# Editing a minibinder against a DUF2240 family protein

The target is a DUF2240 family protein from Methanomassiliicoccales, or possibly one domain of it.

Target sequence: MTDEPMLCAAAFFRNKGKSVVTEKEFLMGISMDFRWMPYSDAKELLAALLAAKVVKRDGDLIRPAFDVAGADVPVAYRPPADLIRKAAPSRETDSMNFPQIIAFAEKHGMRKKDFISASNALQKRLGISPEAAGLIVLRDNGTDISEIAEKVYSGISRE

Starting binder, 86 residues: GEFSDEEDAEKMLEKLEEAIDSDSDEAAPVMRKLVKKGGAKEFSKFIKKYADKKTKKKLMSLLIILVAKYPDDKELLEEFIKSKAN

Backbone model:
Amino acid sequence: MTDEPMLCAAAFFRNKGKSVVTEKEFLMGISMDFRWMPYSDAKELLAALLAAKVVKRDGDLIRPAFDVAGADVPVAYRPPADLIRKAAPSRETDSMNFPQIIAFAEKHGMRKKDFISASNALQKRLGISPEAAGLIVLRDNGTDISEIAEKVYSGISRE
Amino acid sequence: GEFSDEEDAEKMLEKLEEAIDSDSDEAAPVMRKLVKKGGAKEFSKFIKKYADKKTKKKLMSLLIILVAKYPDDKELLEEFIKSKAN
């Protein structure tokens, strides 16, 4: 499955007709040649693509970390305005720690002390993180965990 | 079967770790398949036998979240909870 950052990188290398460019060539291509975004935004995009491991740096060289030929890039591709926001890998704001899950439980009518006690018991019983145990307690209490489950998953996945 | 003996177990662990690290939907289908075939108790023994302590905690945490997220997996999650005495 190709996500938007990969599509943008694939479009760039396809439009350049190259499999490797210098950092300057990348930034100038994005901003001056293709006019997709201002130079300062192009710098942020490159940083996001490197952090997401969509591209990799070898000295001054930037190259794709995926198969560009396999990407299904539209002929007249232009990146969306929110690409930089979307390009980040799992962000700090996309996770929840245990105190945040406690606050969510209180919002849904659970007493803090009871929630912590039940979560600790499950944590020890199942050998799982406090965050994962908290989700089970919330689910068993009838609380919809759909929204927060992805945030908790993301935080544990990054450990 | 698909998850015979110890050699397939190591490949399965690698597959699960890769699916989890890539934020893939494939971890849940593999885990659900294994639990349906061998039950939650056998899966727990497998993870305990073949994963180190840190990896076991991470895998169990992520699997529990994936299973708890979907109503169709409710019976499976209850089976996990009942089978894990410690």

The target's site is mostly helical, mixing nonpolar and aromatic residues (L135, I136, Y153, I156) with charged ones (R125, R139, E150) and a loop carrying I128 and S129.

Each round edits the baseline, the best binder so far. All structures and outcomes express a computational model's view of the interface, not a laboratory measurement.

## Round 1: S to T at position 61, K to E at position 82

Does the binder bind the target better with these edits?

Prediction: No, far worse. Binder S61 hydrogen-bonds to the target's S129 backbone and rests against I156, while K82 grazes target R125. The variant has no reliable placement. Threonine's extra methyl may crowd the interface, though the charge reversal could also matter.

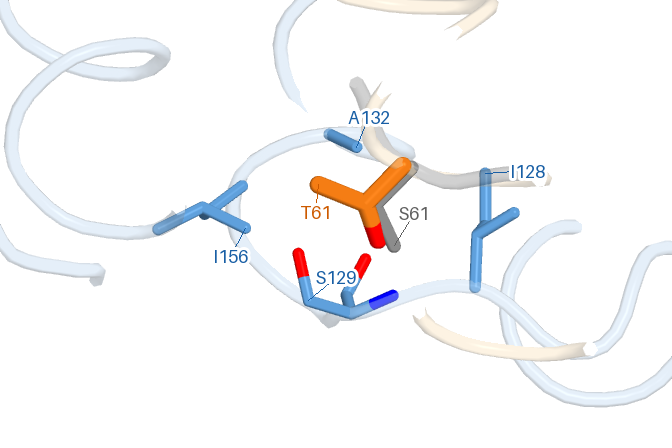
S to T at position 61 near target S129 and I156, with the old side chain gray, the new orange and target residues blue. These views use one predicted model apiece and draw its polar contacts as dashes; a bond that most other predictions lack is treated as absent in the text.

## Round 2: S to A at position 24, I to Q at position 64

Might this pair make the binder weaker?

Prediction: Yes, weaker. Binder S24 has no lasting contact, but I64 lies against target I128 and I136. The variant's placement is uncertain; polar glutamine probably suits those nonpolar partners poorly.

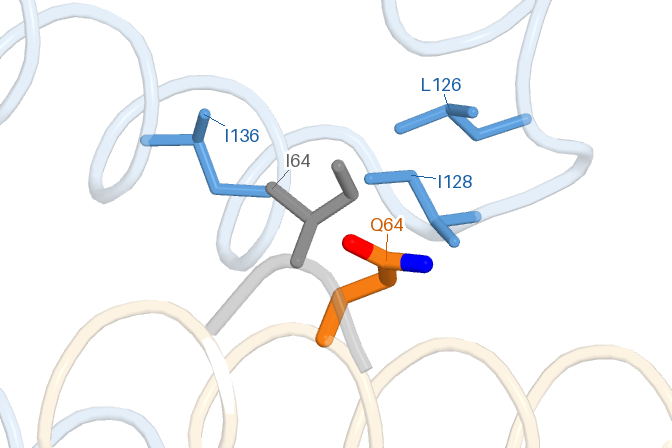
I to Q at position 64, beside target L126, I128 and I136.

## Round 3: S to K at position 61, K to Y at position 74

If this variant were made, would it lose grip on the target?

Prediction: Yes, its grip would loosen greatly. Binder K74 only brushes target R139, so suspicion falls on position 61, where long, charged lysine replaces a small hydroxyl bonded to the target's backbone. No convincing complex emerges.

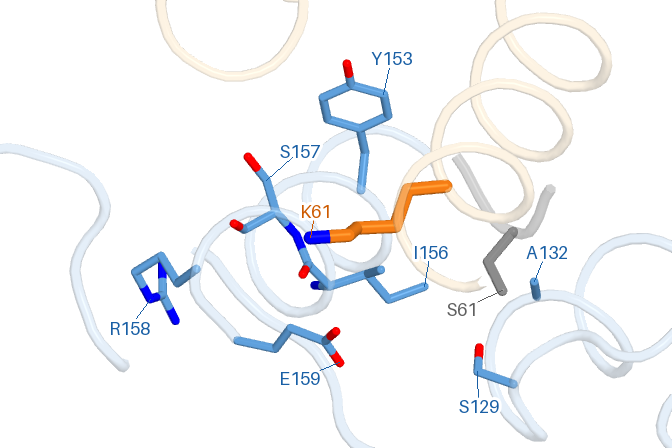
S to K at position 61, near target S129, A132 and I156.

## Round 4: I to Y at position 20, K to N at position 58, L to I at position 77

Do these edits improve binding?

Prediction: No, it is much worse. In the baseline, K58 lies along target I156 and S157, hydrogen-bonding to the latter's backbone. Binder L77 meets target R139, and I20 skims target Y153 and S157. Asparagine may lack lysine's reach, but with three edits and no dependable placement, the cause stays open.

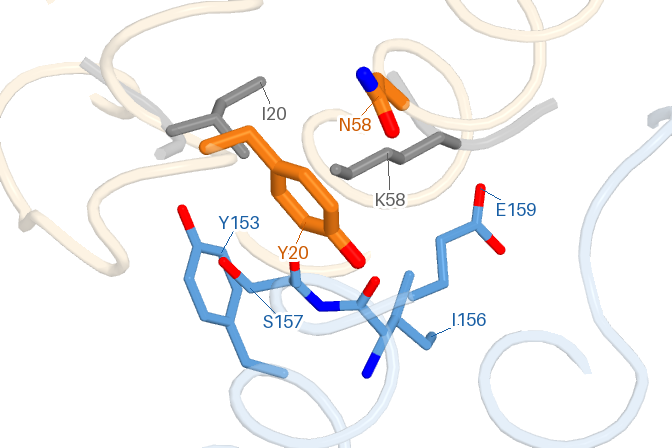
K to N at position 58 and I to Y at position 20, near target Y153, I156 and S157.

## Round 5: S to M at position 61, I to Y at position 65

Could you tell me whether this makes a weaker binder?

Prediction: Yes, much weaker. Binder I65 nestles among target A132, L135, A149, V152 and Y153, one helical turn from binder S61. Both replacements are bulkier and may overfill the space; the variant finds no clear fit.

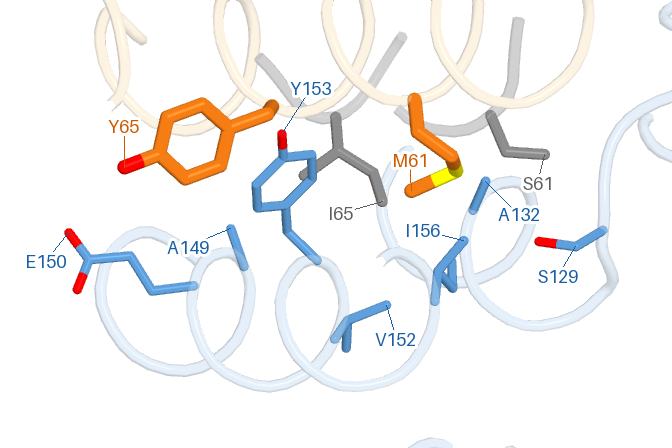
I to Y at position 65 and S to M at position 61, facing target S129, A132 and Y153.

## Round 6: S to R at position 22, S to G at position 24

Would this variant lose its grip?

Prediction: No, its grip would tighten. These positions in the binder's first helix make no consistent target contact before or after, so contacts do not explain the gain. Both edits enter the baseline.

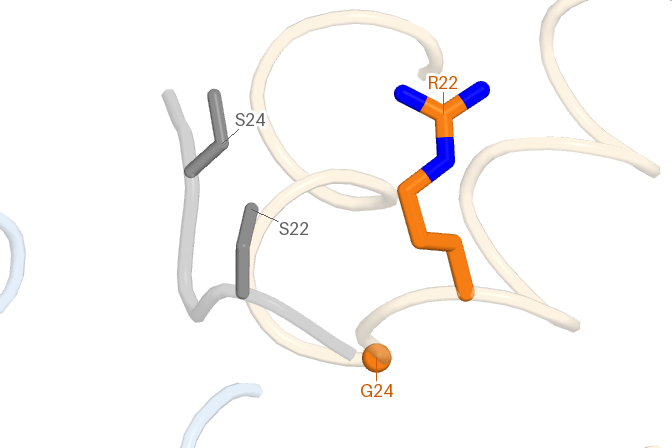
S to R at position 22 and S to G at position 24, with no target residue close enough to draw.

## Round 7: E to I at position 2, L to F at position 62, K to M at position 69

Is binding better with these three edits?

Prediction: No, far worse. Binder L62 sits against target Y153, I156 and S157, K69 forms a salt bridge with target E150, and E2 has no regular partner. The variant cannot be placed reliably. Phenylalanine's rigid ring may fit poorly, though its effect is not isolated.

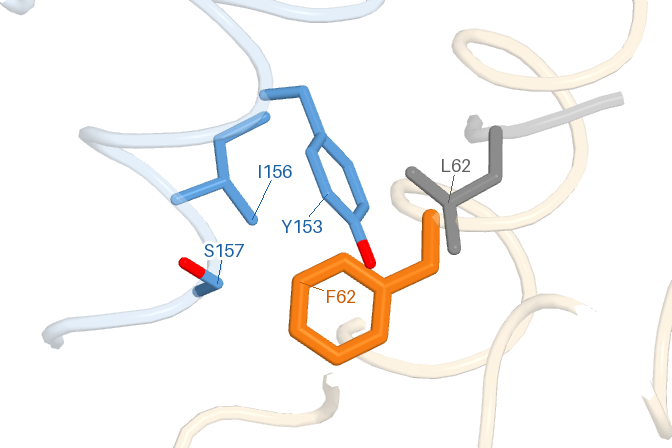
L to F at position 62, beside target Y153, I156 and S157.

## Round 8: K to Y at position 58, S to F at position 61, L to Y at position 62

Might these edits weaken the binder?

Prediction: Yes, severely. All three original residues touch target I156 from the binder's fourth helix, and K58 and S61 also hydrogen-bond to the target's backbone. Three aromatic rings plausibly crowd this patch, and no trustworthy arrangement appears.

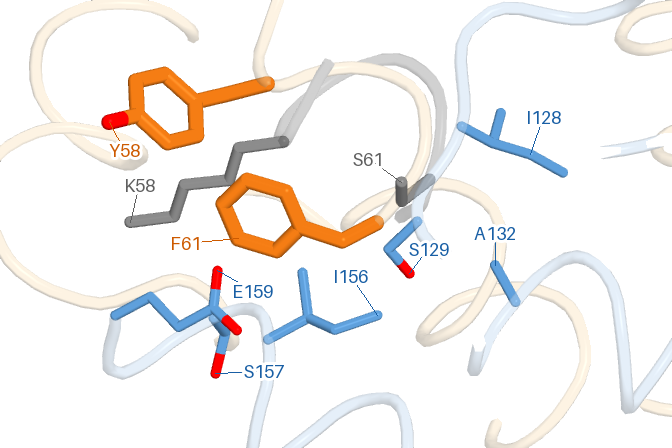
S to F at position 61 and K to Y at position 58, near target S129, I156 and S157.

## Round 9: M to W at position 31, K to N at position 57

If these edits were made, would the binder's hold slip?

Prediction: Yes, considerably. Binder K57 leans on the target loop at I128 and S129, while M31 grazes target Y153. With the new placement unresolved, either shorter asparagine or bulkier tryptophan could be responsible.

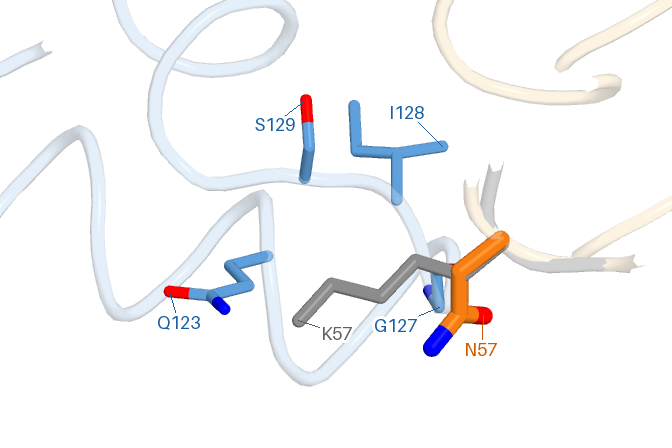
K to N at position 57, beside target G127, I128 and S129.

## Round 10: R to D at position 32, K to F at position 58, I to Y at position 81

Does this combination bind better?

Prediction: No, much worse. Binder R32 forms a salt bridge with target E150, which aspartate might repel. Phenylalanine cannot supply binder K58's side-chain hydrogen bonds. Binder I81 bonds to target R125 through its backbone, where tyrosine adds bulk. No credible complex is available to separate these possibilities.

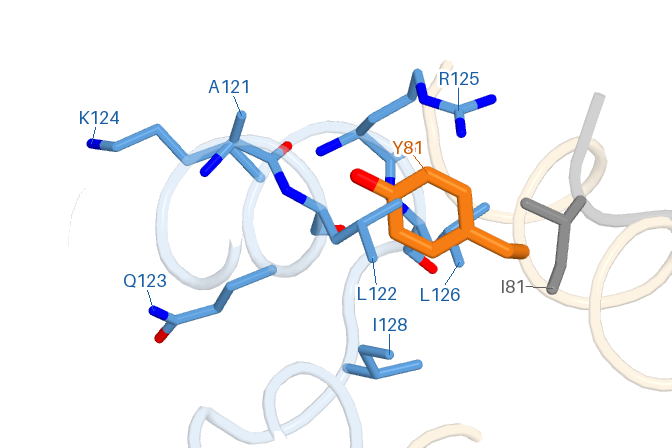
I to Y at position 81, near target L122, R125 and L126.

## Round 11: L to A at position 62, A to S at position 68

I wonder, is this a weaker binder?

Prediction: Yes, far weaker. Alanine probably gives up binder L62's packing against target Y153, I156 and S157. Serine adds polarity where binder A68 lightly meets target I136, R139 and I145. The variant's own contacts are uncertain.

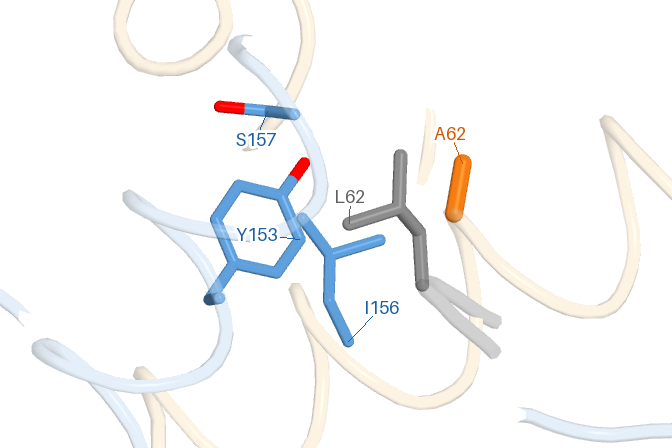
L to A at position 62, facing target Y153, I156 and S157.

## Round 12: D to E at position 25, K to N at position 58

Would this pair loosen the binder's grip?

Prediction: Yes, greatly. Binder D25 only skims target S157 and R158, whereas K58 hydrogen-bonds to the backbones of target S157 and E159. Asparagine at 58 again accompanies an unresolved complex, suggesting that lysine's length or charge matters.

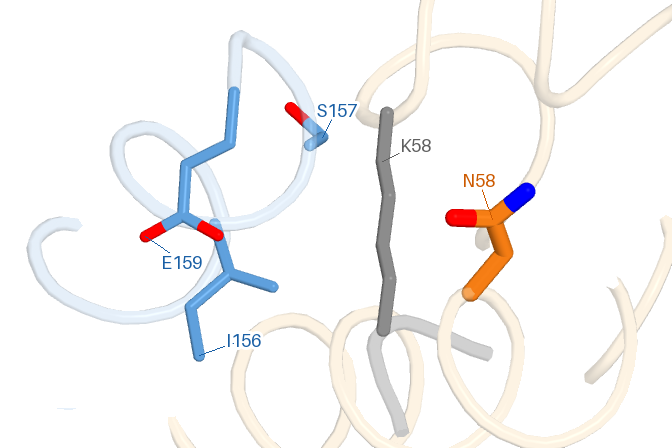
K to N at position 58, beside target I156, S157 and E159.

## Round 13: E to I at position 26, R to K at position 32, K to A at position 84

Does the binder do better with these edits?

Prediction: No, far worse. Binder R32 pairs with target E150 and rests on Y153. In the binder's loops, E26 has no lasting contact and K84 brushes target R125. Lysine keeps the charge but lacks arginine's flat, branched tip, a possible cause that the uncertain placement cannot confirm.

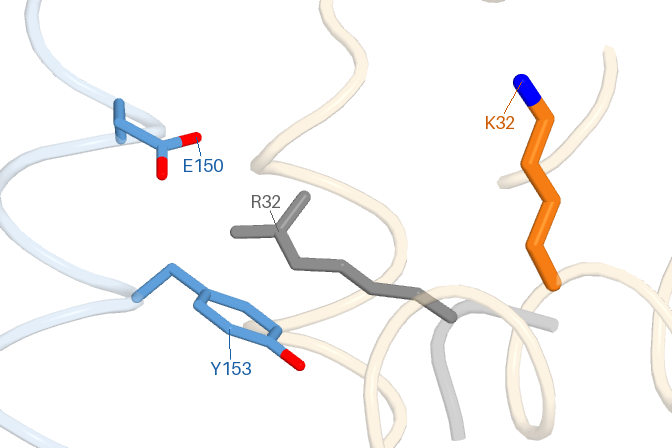
R to K at position 32, near target E150 and Y153.

## Round 14: A to M at position 68, K to M at position 69

Might two methionines make this a weaker binder?

Prediction: Not weaker; stronger, in fact. Where binder A68 scarcely reaches the target, M68 packs against target L135, I136, R139 and I145. Binder M69 trades the salt bridge for packing against target A149, E150 and Y153. Flexible, nonpolar side chains probably cover this surface more fully. M69 also appears in round 7, hinting that the other edits drive that loss. Both methionines join the baseline.

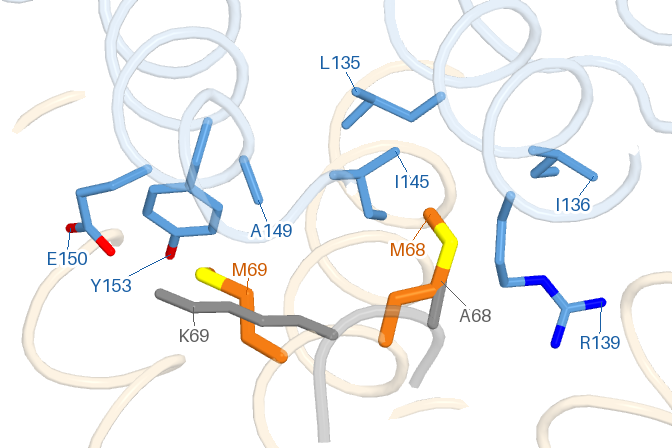
A to M at position 68 and K to M at position 69, among target L135, I136, I145, E150 and Y153.

## Round 15: T to I at position 55, P to T at position 71

If this variant were made, would it lose grip?

Prediction: Yes, its grip would loosen. Binder position 55 has no consistent contact either way, and T71 gains only a faint touch on target R139. Contacts do not explain the loss; proline may help shape the binder's loop.

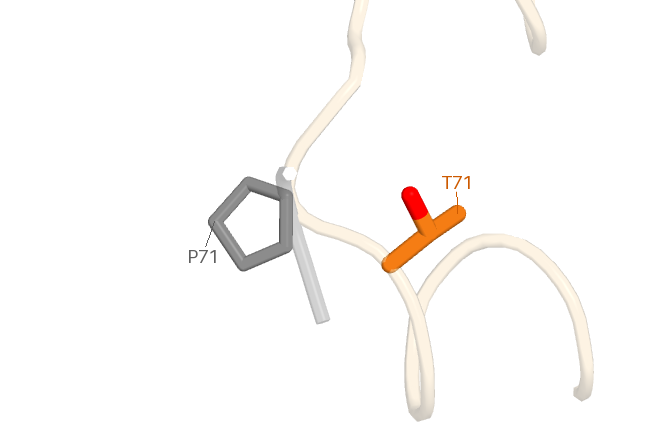
P to T at position 71, with no target residue near enough to show.

## Round 16: E to I at position 2, D to G at position 25, I to M at position 81

Does the binder bind better with this trio?

Prediction: Yes, better. Binder M81 keeps isoleucine's backbone hydrogen bond to target R125 and its contact with I136, and also reaches target L122. Binder I2 and G25 have no regular partners, so D25's light touch disappears.

Elsewhere, binder K15 gains a salt bridge with target E150 and a backbone hydrogen bond to Y153. Binder R32 loses its bridge to E150, while binder A28 and M60 stop packing against target Y153 and I128, respectively. Methionine's reach may help, but no single edit can take the credit. All three are kept.

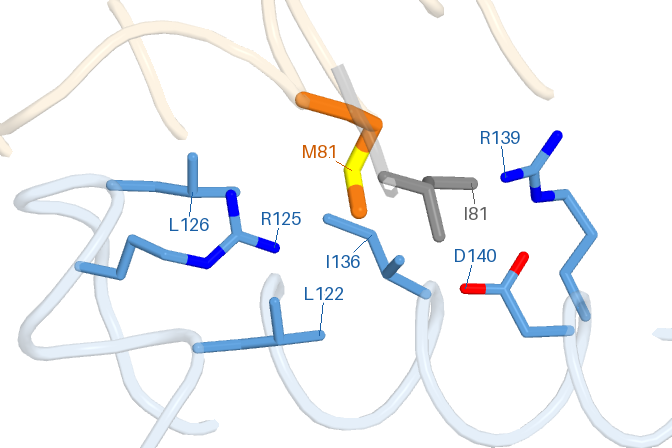
I to M at position 81, beside target L122, R125 and I136.

## Which design comes out ahead?

The round 16 design, carrying the edits of rounds 6, 14 and 16, is predicted to bind far better than the start, with a confidently modelled interface.

Final binder: GIFSDEEDAEKMLEKLEEAIDRDGGEAAPVMRKLVKKGGAKEFSKFIKKYADKKTKKKLMSLLIILVMMYPDDKELLEEFMKSKAN

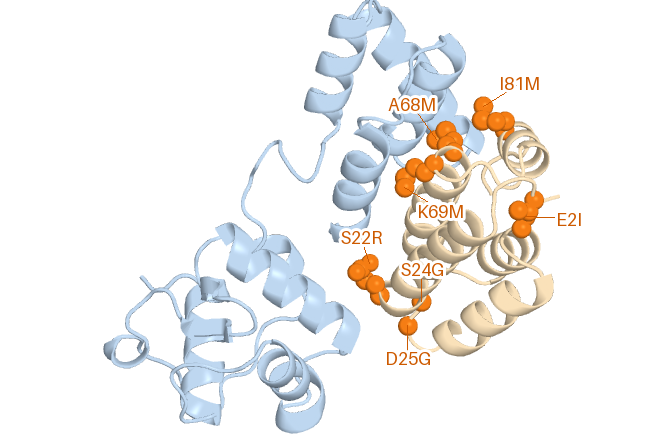
The whole final complex, with the target pale blue, the binder pale orange and side chains that differ from the start as orange spheres.

## What does this target want from a binder?

The predictions favor an interface carried by the binder's fourth helix. At one end, they favor long lysines at 57 and 58 and a small serine at 61, with K58 and S61 hydrogen-bonding to the target's backbone. In the middle, aliphatic L62, I64 and I65 suit the surface around target I128, I136, Y153 and I156. Flexible methionines at 68 and 69, and at 81 on the fifth helix, extend the packing toward target I145, A149 and L122. Target E150 has a positively charged partner in the start and in the final design.

The predictions disfavor enlarging binder position 61, placing aromatic rings at 58, 62 or 65, shortening 57, 58 or 62, making 64 polar, and replacing R32. Since every round combines edits, each of these preferences remains an inference.